# Side-chain changes in a minibinder for TusC/DsrF

The target is the sulfur relay protein TusC/DsrF from Tolumonas.

Target sequence: MNQIAFIFRQPPYGNACGREGLDALLATSAYSENLAAFFMDDGVYQLLSHQQPTGILAKDHSAMFRLCALYDIEHLYVSEKALIERNIDPTQLLMPVIVLTADAFYHMLSAYPVKLMF

Starting binder sequence: GPAGRPPLRILASIESPEDRADLRRLYRIFSRRFPDSRVEPHLVPEEAMDEESRRRASGEPLSRNTILLTFRRR

Backbone model:
């Protein structure tokens, strides 16, 4: 299987795109090591805790992405541009990631001929 | 409530037509993971994409080889 990019562009609130993308990523990891996750635009919010603005029962959505470590998924790339535009310090991300400048991010993404967007 | 959830929708882009083998393998993986699902691969030209698909593709140089995969859930 060629290198497959899993691209997260939407926030965790208001939809299930992040959970669905993670499910697809974990399912694919059983059959290939040639995969990576790319977090850009509002997708960087997937990696922050407590994204529910109103509920005391807010699910810790970002904790789900920690499952990547259990599945030996190490290529988690985050757009530095997206973090800066949203005033997010990389230390606020709840898991180890590889932060890339805008140019490096798109260069890395170009190495993945199959791209899945969530 | 209703028995079904909203469908799982994945906008997939491949660099070239020979990468279709990867999409077929992904289809098998996802069908096994979501056994009550029906995959509906639709080749979608950019100008015909709905708003959600355009939002997902925005800023990505996704080519003429873009396919919408839909997995219906029970």
């Amino acid at each position: 299987m060629n290198q497959i990019a899993f691209i997260f562009r939407q926030p965790p609130y208001g939809n299930a795109c992040g959970r669905e993308g993670l499910d697809a990523l974990l399912a694919t990891s059983a059959y290939s090591e040639n995969l990576a996750a790319f977090f850009m635009d509002d997708g960087v919010y997937q990696l922050l805790s407590h994204q529910q603005p109103t509920g005391i029962l807010a699910k810790d959505h970002s904790a789900m992405f920690r499952l990547c470590a259990l599945y030996d998924i190490e290529h988690l790339y985050v757009s530095e541009k997206a973090l800066i535009e949203r005033n997010i310090d990389p230390t606020q991300l709840l898991m180890p990631v590889i932060v890339l400048t805008a140019d490096a991010f798109y260069h890395m993404l170009s190495a993945y001929p199959v791209k899945l967007m969530f | 409530g209703p028995a079904g959830r909203p469908p799982l929708r994945i906008l997939a882009s491949i660099e070239s037509p020979e990468d279709r083998a990867d999409l077929r393998r992904l289809y098998r993986i996802f069908s096994r993971r979501f056994p009550d699902s029906r995959v509906e691969p639709h080749l979608v030209p950019e100008e015909a994409m709905d708003e959600e698909s355009r939002r997902r593709a925005s800023g990505e140089p996704l080519s003429r080889n873009t396919i919408l995969l839909t997995f219906r859930r029970r």

However plausible they look, the structures and binding effects described here are computed, not measured.

Trial 1. What do p.Ile10Val, p.Asp22Val and p.Arg55Leu do to the starting binder, the first parent? Result: The variant is predicted to bind worse, and its position on the target is uncertain. In the parent, Ile10 packs against target Leu116 and Phe118, and Asp22 hydrogen-bonds to target Asn2. Valine shortens the first side chain and removes the polar group of the second, so either change could contribute.

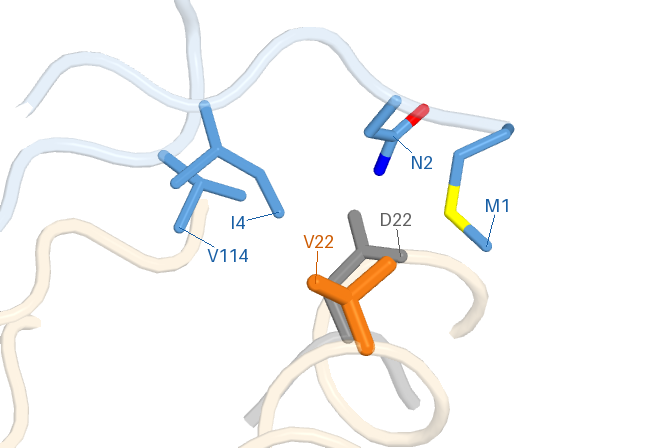
Binder p.Asp22Val near target Met1, Asn2 and Val114, with the old side chain gray, the new one orange and target residues blue. Throughout, dashed lines are the polar contacts of just the one model drawn; only those that persist from model to model count as bonds in the text.

Trial 2. How does the binder fare with p.Ile10Met, p.Arg56Tyr and p.Glu60Asp? Result: Predicted binding is weaker. The parent's Arg56, in the second helix, rests against target Phe118, as does its Ile10. Reshaping both may disturb that shared packing, but there is no reliable model of the complex to confirm it.

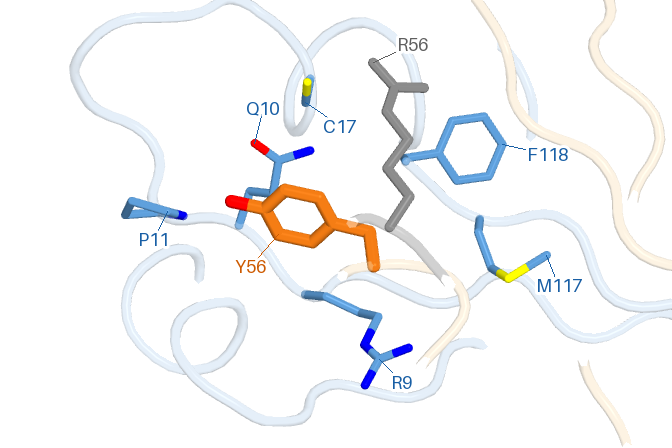
Binder p.Arg56Tyr, overlaid on the parent's pose, near target Arg9, Met117 and Phe118.

Trial 3. What follows from p.Ala12Asn, p.Glu15Ala and p.Leu26Arg? Result: This design comes out far behind in the prediction and cannot be placed with confidence. Binder Leu26, in the first helix, normally sits among target Ile4, Thr28 and Leu116. A charged arginine probably suits that largely nonpolar patch poorly, though its effect is not isolated.

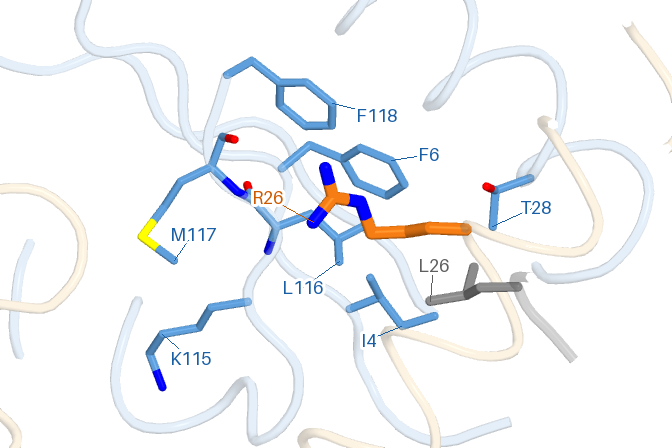
Binder p.Leu26Arg, overlaid on the parent's pose, near target Ile4, Thr28 and Leu116.

Trial 4. What happens with p.Asp22Glu, p.Arg33Lys and p.Arg56Glu? Result: The variant is predicted to bind much more weakly, with no dependable binding mode. The parent's Arg33 lies against target Ala27, and its Arg56 against target Phe118. Glutamate at binder position 56 reverses the charge and offers less hydrocarbon for packing, one possible cause among the three changes.

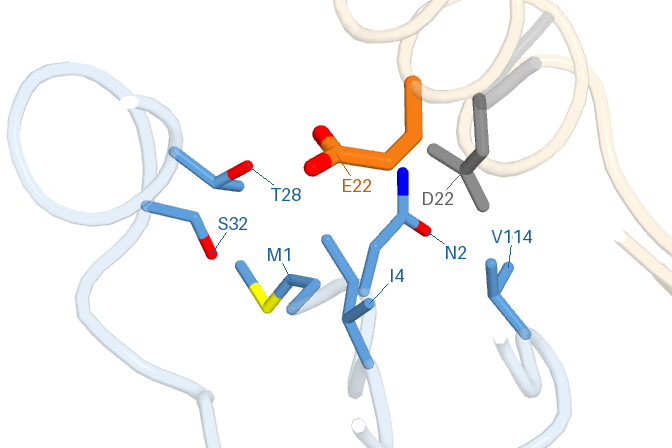
Binder p.Asp22Glu with target Met1, Asn2, Ile4 and Val114.

Trial 5. How do p.Pro7Phe, p.Glu15Lys and p.Ser58Met, all in loops, affect the binder? Result: It is predicted to bind worse, and its placement is unresolved. In the parent, Pro7 has no steady partner, while Glu15 and Ser58 hydrogen-bond through their backbones to target Pro113 and Arg9, respectively. New side chains need not break such bonds, so the contacts leave the loss unexplained.

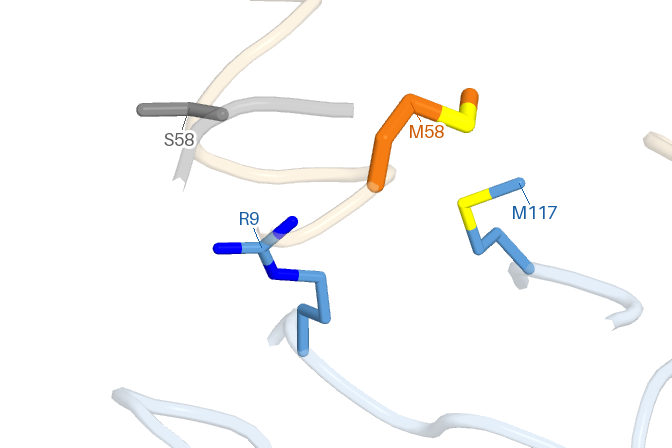
Binder p.Ser58Met, overlaid on the parent's pose, near target Arg9 and Met117.

Trial 6. What is the effect of p.Ile10Leu, p.Leu11Glu and p.Phe30Pro? Result: Predicted binding is much weaker, and no convincing complex emerges. The parent's Leu11 pairs its backbone with target Met117, and its Phe30 covers target Ala24 and Leu116. Proline removes that aromatic ring and tends to disrupt helices, making it a likely contributor.

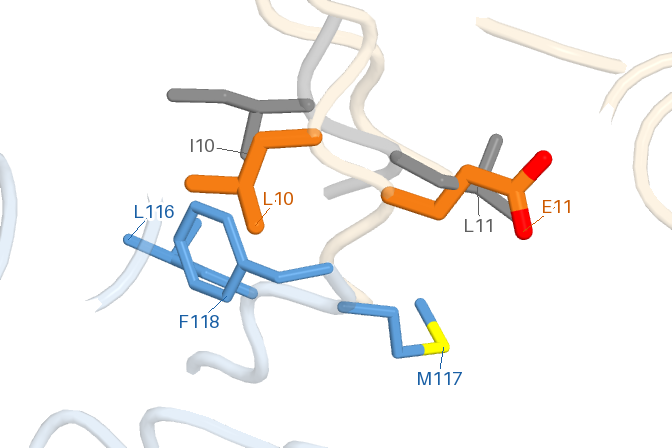
Binder p.Ile10Leu and p.Leu11Glu, overlaid on the parent's pose, beside target Leu116, Met117 and Phe118.

Trial 7. Where do p.Asp22Glu, p.Arg25Gln and p.Leu62Phe leave the design? Result: It comes out about level in the prediction, and the parent is retained. Binder Glu22 touches target Asn2 and Ile4 without aspartate's hydrogen bonds, and binder Gln25 gives up the contact with target Met1. Meanwhile, binder Phe62 reaches target Ile7 and Lys115 as well as Met117. The added loop packing may offset the losses along the helix.

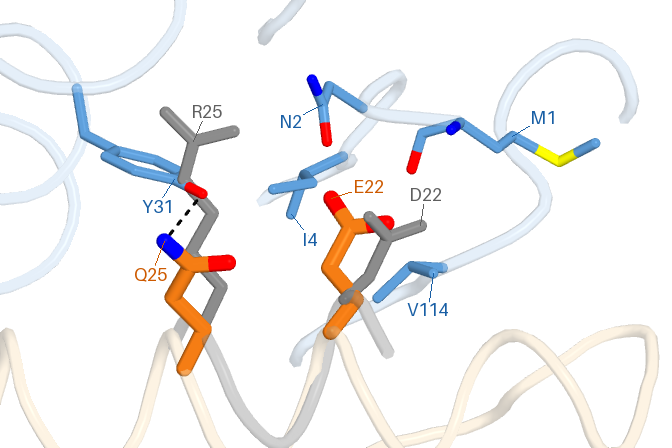
Binder p.Asp22Glu and p.Arg25Gln with target Met1, Asn2, Ile4 and Tyr31.

Trial 8. What about p.Leu11Met, p.Ser13Thr and p.Phe34Met? Result: The variant is predicted to bind more weakly. The parent's Leu11 and Ser13 pair with target Met117 and Lys115, backbone to backbone, while its Phe34 only grazes target Asp23. The new residues could in principle keep this strand pairing, and without a trustworthy pose the cause remains unclear.

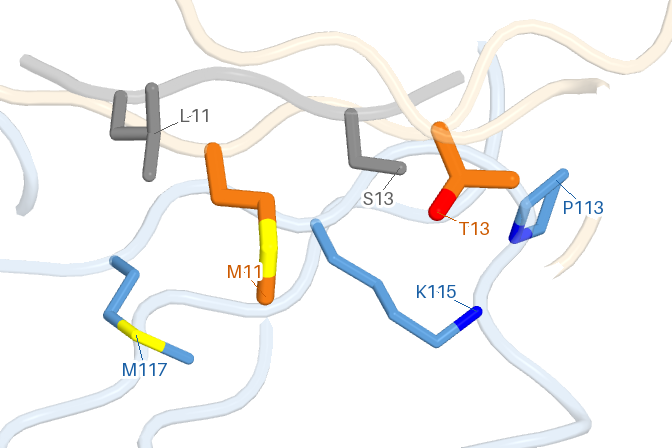
Binder p.Leu11Met and p.Ser13Thr alongside target Pro113, Lys115 and Met117.

Trial 9. What comes of p.Glu15Asp, p.Ser37Tyr and p.Glu60Ile? Result: The design is predicted to bind much more tightly and becomes the parent, carrying all three changes forward. Binder Glu60 only skims target Arg9 and Tyr106, whereas isoleucine in that loop settles against target Ile7, Leu109, Lys115 and Met117. Binder Asp15 keeps the contacts with target Pro113, and binder Tyr37 makes no lasting contact. Covering the mostly hydrophobic patch is therefore the likeliest explanation, although the isoleucine is not tested alone.

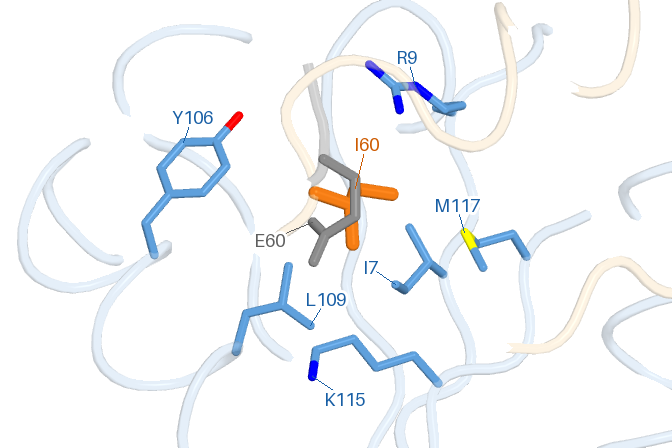
Binder p.Glu60Ile with target Ile7, Leu109, Lys115 and Met117.

Trial 10. How does this parent respond to p.Ile10Val, p.Ala57Gly and p.Ser58Gly? Result: Predicted binding is far weaker. Binder Val10 still meets target Leu116 but no longer Phe118, and binder position 58 loses its backbone hydrogen bond to target Arg9. Packing on target Val114 also falls away. Two new glycines side by side may loosen the end of the second helix.

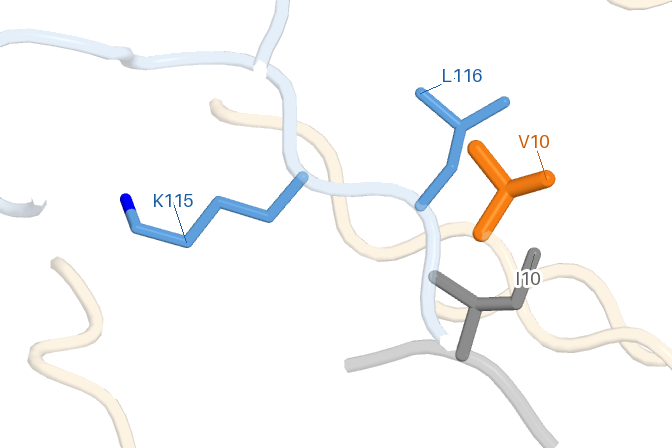
Binder p.Ile10Val near target Lys115 and Leu116, with the parent overlaid on the variant's pose.

Trial 11. What do p.Phe30Gln, p.Glu52Arg and p.Arg55Asp bring? Result: The variant comes out far behind in the prediction. Binder Gln30 still touches target Ala24, but puts a polar amide beside a nonpolar surface. In the binder's second helix, Arg52 finds no steady partner and Asp55 loses the parent's backbone hydrogen bond to target Arg9. Both the missing ring and the missing bond may matter.

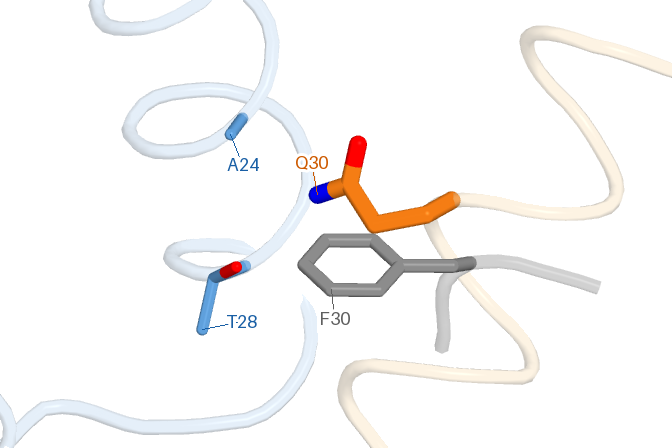
Binder p.Phe30Gln with target Ala24 and Thr28.

Trial 12. How do p.Ser13Phe, p.Asp15Leu and p.Ser58Tyr compare with the parent? Result: The design is predicted to bind much worse. Binder Phe13 adds packing on target Lys115, and binder Tyr58 keeps its backbone bond to target Arg9. Binder Leu15, however, touches target Pro113 without the backbone hydrogen bond. The end of the strand pairing may be fraying, at a cost that extra packing does not repay.

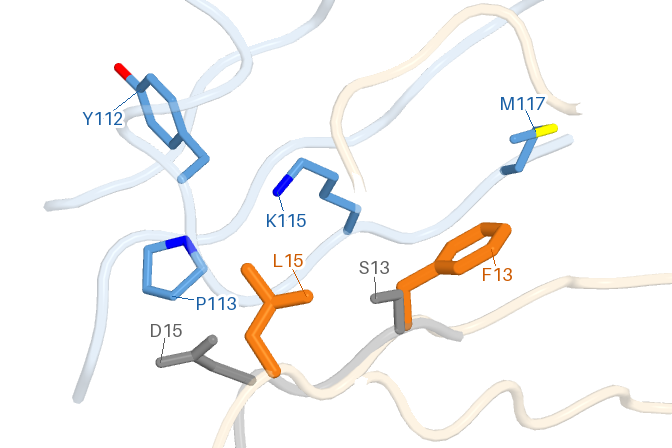
Binder p.Ser13Phe and p.Asp15Leu with target Tyr112, Pro113, Lys115 and Met117.

Trial 13. What happens with p.Leu11Pro, p.Pro61Arg and p.Leu62Pro? Result: Predicted binding is much weaker, and the binder's location is uncertain. The parent's Leu11 and Leu62 both pack against target Met117, while its Pro61 rests on target Leu109 and Ser110. Proline lacks a backbone amide hydrogen, so at binder position 11 it probably disrupts strand pairing. The loop changes may add to the loss.

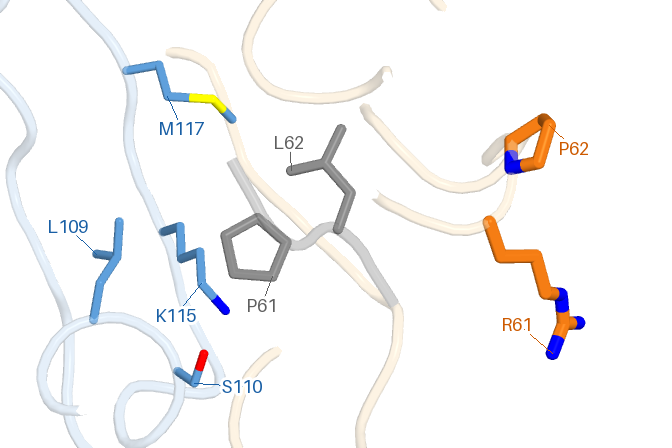
Binder p.Pro61Arg and p.Leu62Pro, overlaid on the parent's pose, near target Leu109, Ser110, Lys115 and Met117.

Trial 14. Where do p.Asp22Glu, p.Glu52Asp and p.Ala57Val lead? Result: The variant is predicted to bind worse. Binder Glu22 only brushes target Asn2, again lacking aspartate's hydrogen bonds. Binder Val57 gains packing on target Met117, but the pose shifts and binder Leu11 loses its backbone bond to that residue. Since trial 7 tolerates the same glutamate, the shift may be the larger problem.

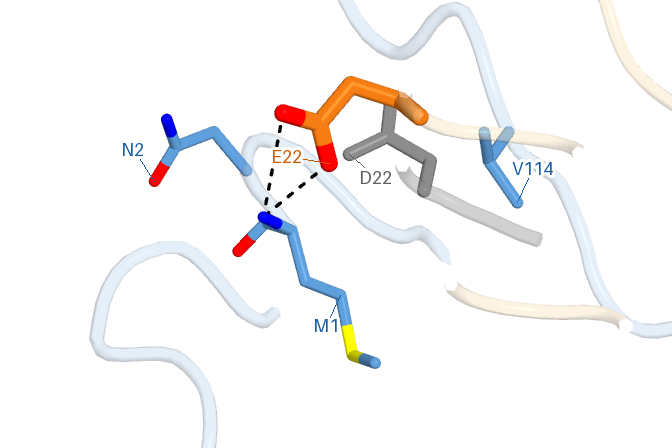
Binder p.Asp22Glu beside target Met1, Asn2 and Val114.

Trial 15. What is the effect of p.Phe30Trp, p.Arg56Leu and p.Ser58Gly? Result: This design comes out far ahead in the prediction, and all three changes pass into the new parent. Where binder Phe30 touches target Ala24, tryptophan packs against target Phe6 and Leu116 and hydrogen-bonds to target Thr28. Its larger ring, bearing an NH group, seems suited to a hydrophobic patch with a hydroxyl at its edge. Binder Leu56 still packs on target Phe118, and both it and binder Gly58 keep backbone bonds to target Arg9, so the glycine shared with trial 10 is acceptable here. Binder Arg5 also gains a salt bridge with target Glu20. No single change can be given the credit.

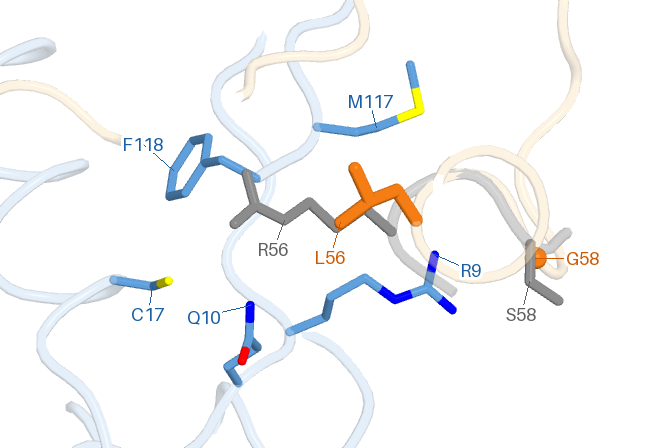
Binder p.Arg56Leu and p.Ser58Gly with target Arg9, Met117 and Phe118.

Trial 16. How does the binder fare with p.Pro6Lys, p.Asp22Gln and p.Leu23Phe? Result: It is predicted to bind far more weakly. Binder Gln22 keeps the hydrogen bond to the backbone of target Asn2 but loses the one to its side chain. Binder Lys6 and Phe23 hardly reach the target, and binder Arg5 and Pro7 stop packing on target Glu20. A disturbed N-terminal loop may compound the lost bond.

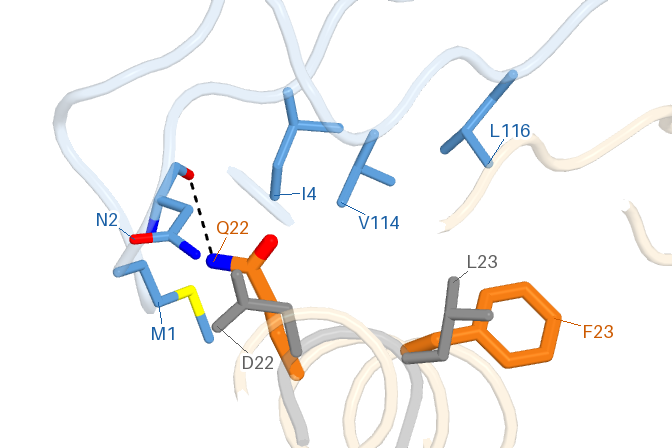
Binder p.Asp22Gln and p.Leu23Phe with target Met1, Asn2, Val114 and Leu116.

Trial 17. What follows from p.Ile14Leu, p.Leu26Ile and p.Leu56Gln? Result: Predicted binding is far weaker, with no well-defined complex. In the parent, Ile14 meets target Val114, Leu26 meets target Ile4 and Thr28, and Leu56 meets target Phe118. Altered branching may spoil the first two fits, and polar glutamine may cover the target's ring less well.

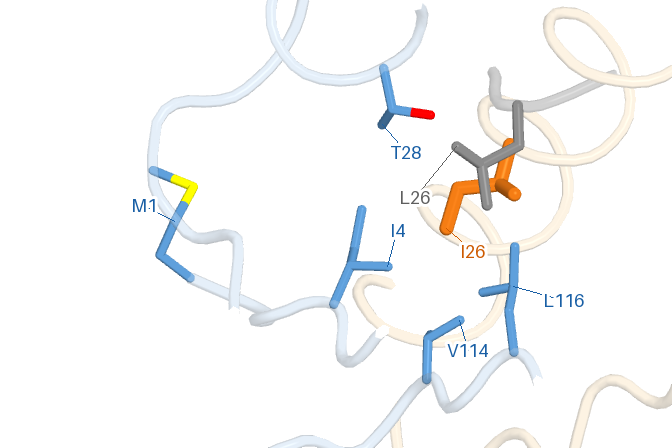
Binder p.Leu26Ile near target Ile4, Thr28, Val114 and Leu116.

Trial 18. What do p.Leu8Ala, p.Leu23Ile and p.Arg33His do? Result: The variant comes out behind in the prediction. Binder positions 8 and 23 stay on the fringe of the interface. Binder His33 keeps the packing on target Ala27 but loses arginine's salt bridge to target Asp23. Histidine is shorter and mostly uncharged, which may explain part of the decline.

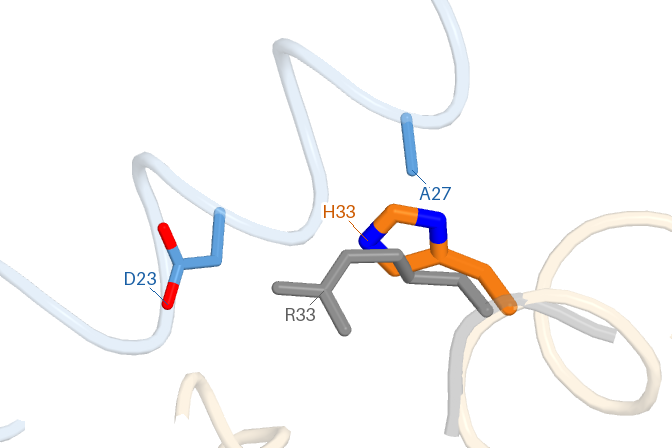
Binder p.Arg33His with target Asp23 and Ala27.

The best design overall comes from trial 15. It carries p.Glu15Asp, p.Phe30Trp, p.Ser37Tyr, p.Arg56Leu, p.Ser58Gly and p.Glu60Ile, has a confidently modelled interface, and is predicted to bind far better than the starting binder.

Final binder sequence: GPAGRPPLRILASIDSPEDRADLRRLYRIWSRRFPDYRVEPHLVPEEAMDEESRRLAGGIPLSRNTILLTFRRR

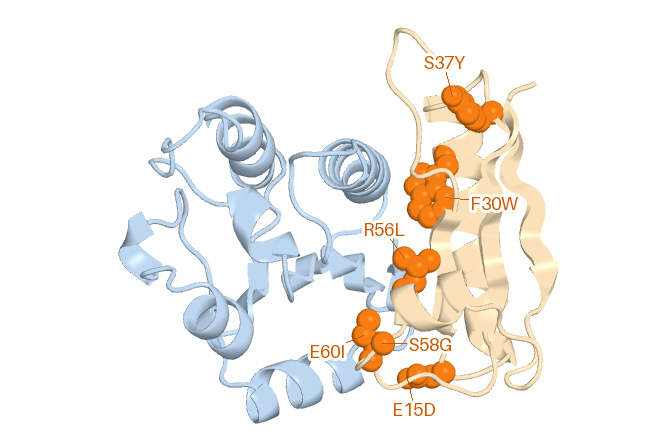
The whole final complex, with the target pale blue, the binder pale orange and side chains that differ from the start as orange spheres.

What does this target want from a binder? The predictions favor a strand whose Leu11 and Ser13, with the nearby Asp15, pair by backbone with target Met117, Lys115 and Pro113. Around it they favor hydrophobic side chains: binder Ile10 on target Leu116, Ile14 on target Val114, Leu26 on target Ile4, and Leu56 on target Phe118. The two large predicted gains, each from combined changes, include a branched nonpolar residue at binder position 60, against target Ile7, Leu109 and Met117, and tryptophan at position 30, against target Phe6, Leu116 and Thr28.

At the polar edges, the predictions favor binder Asp22 bonding to target Asn2, and binder Arg5 and Arg33 pairing with target Glu20 and Asp23. The binder backbone at positions 56 and 58 should stay within reach of target Arg9. With the caution that no change is tested alone, they argue against proline in the pairing strand or first helix, polar or charged replacements at binder positions 26, 30 and 56, and glycines at both 57 and 58.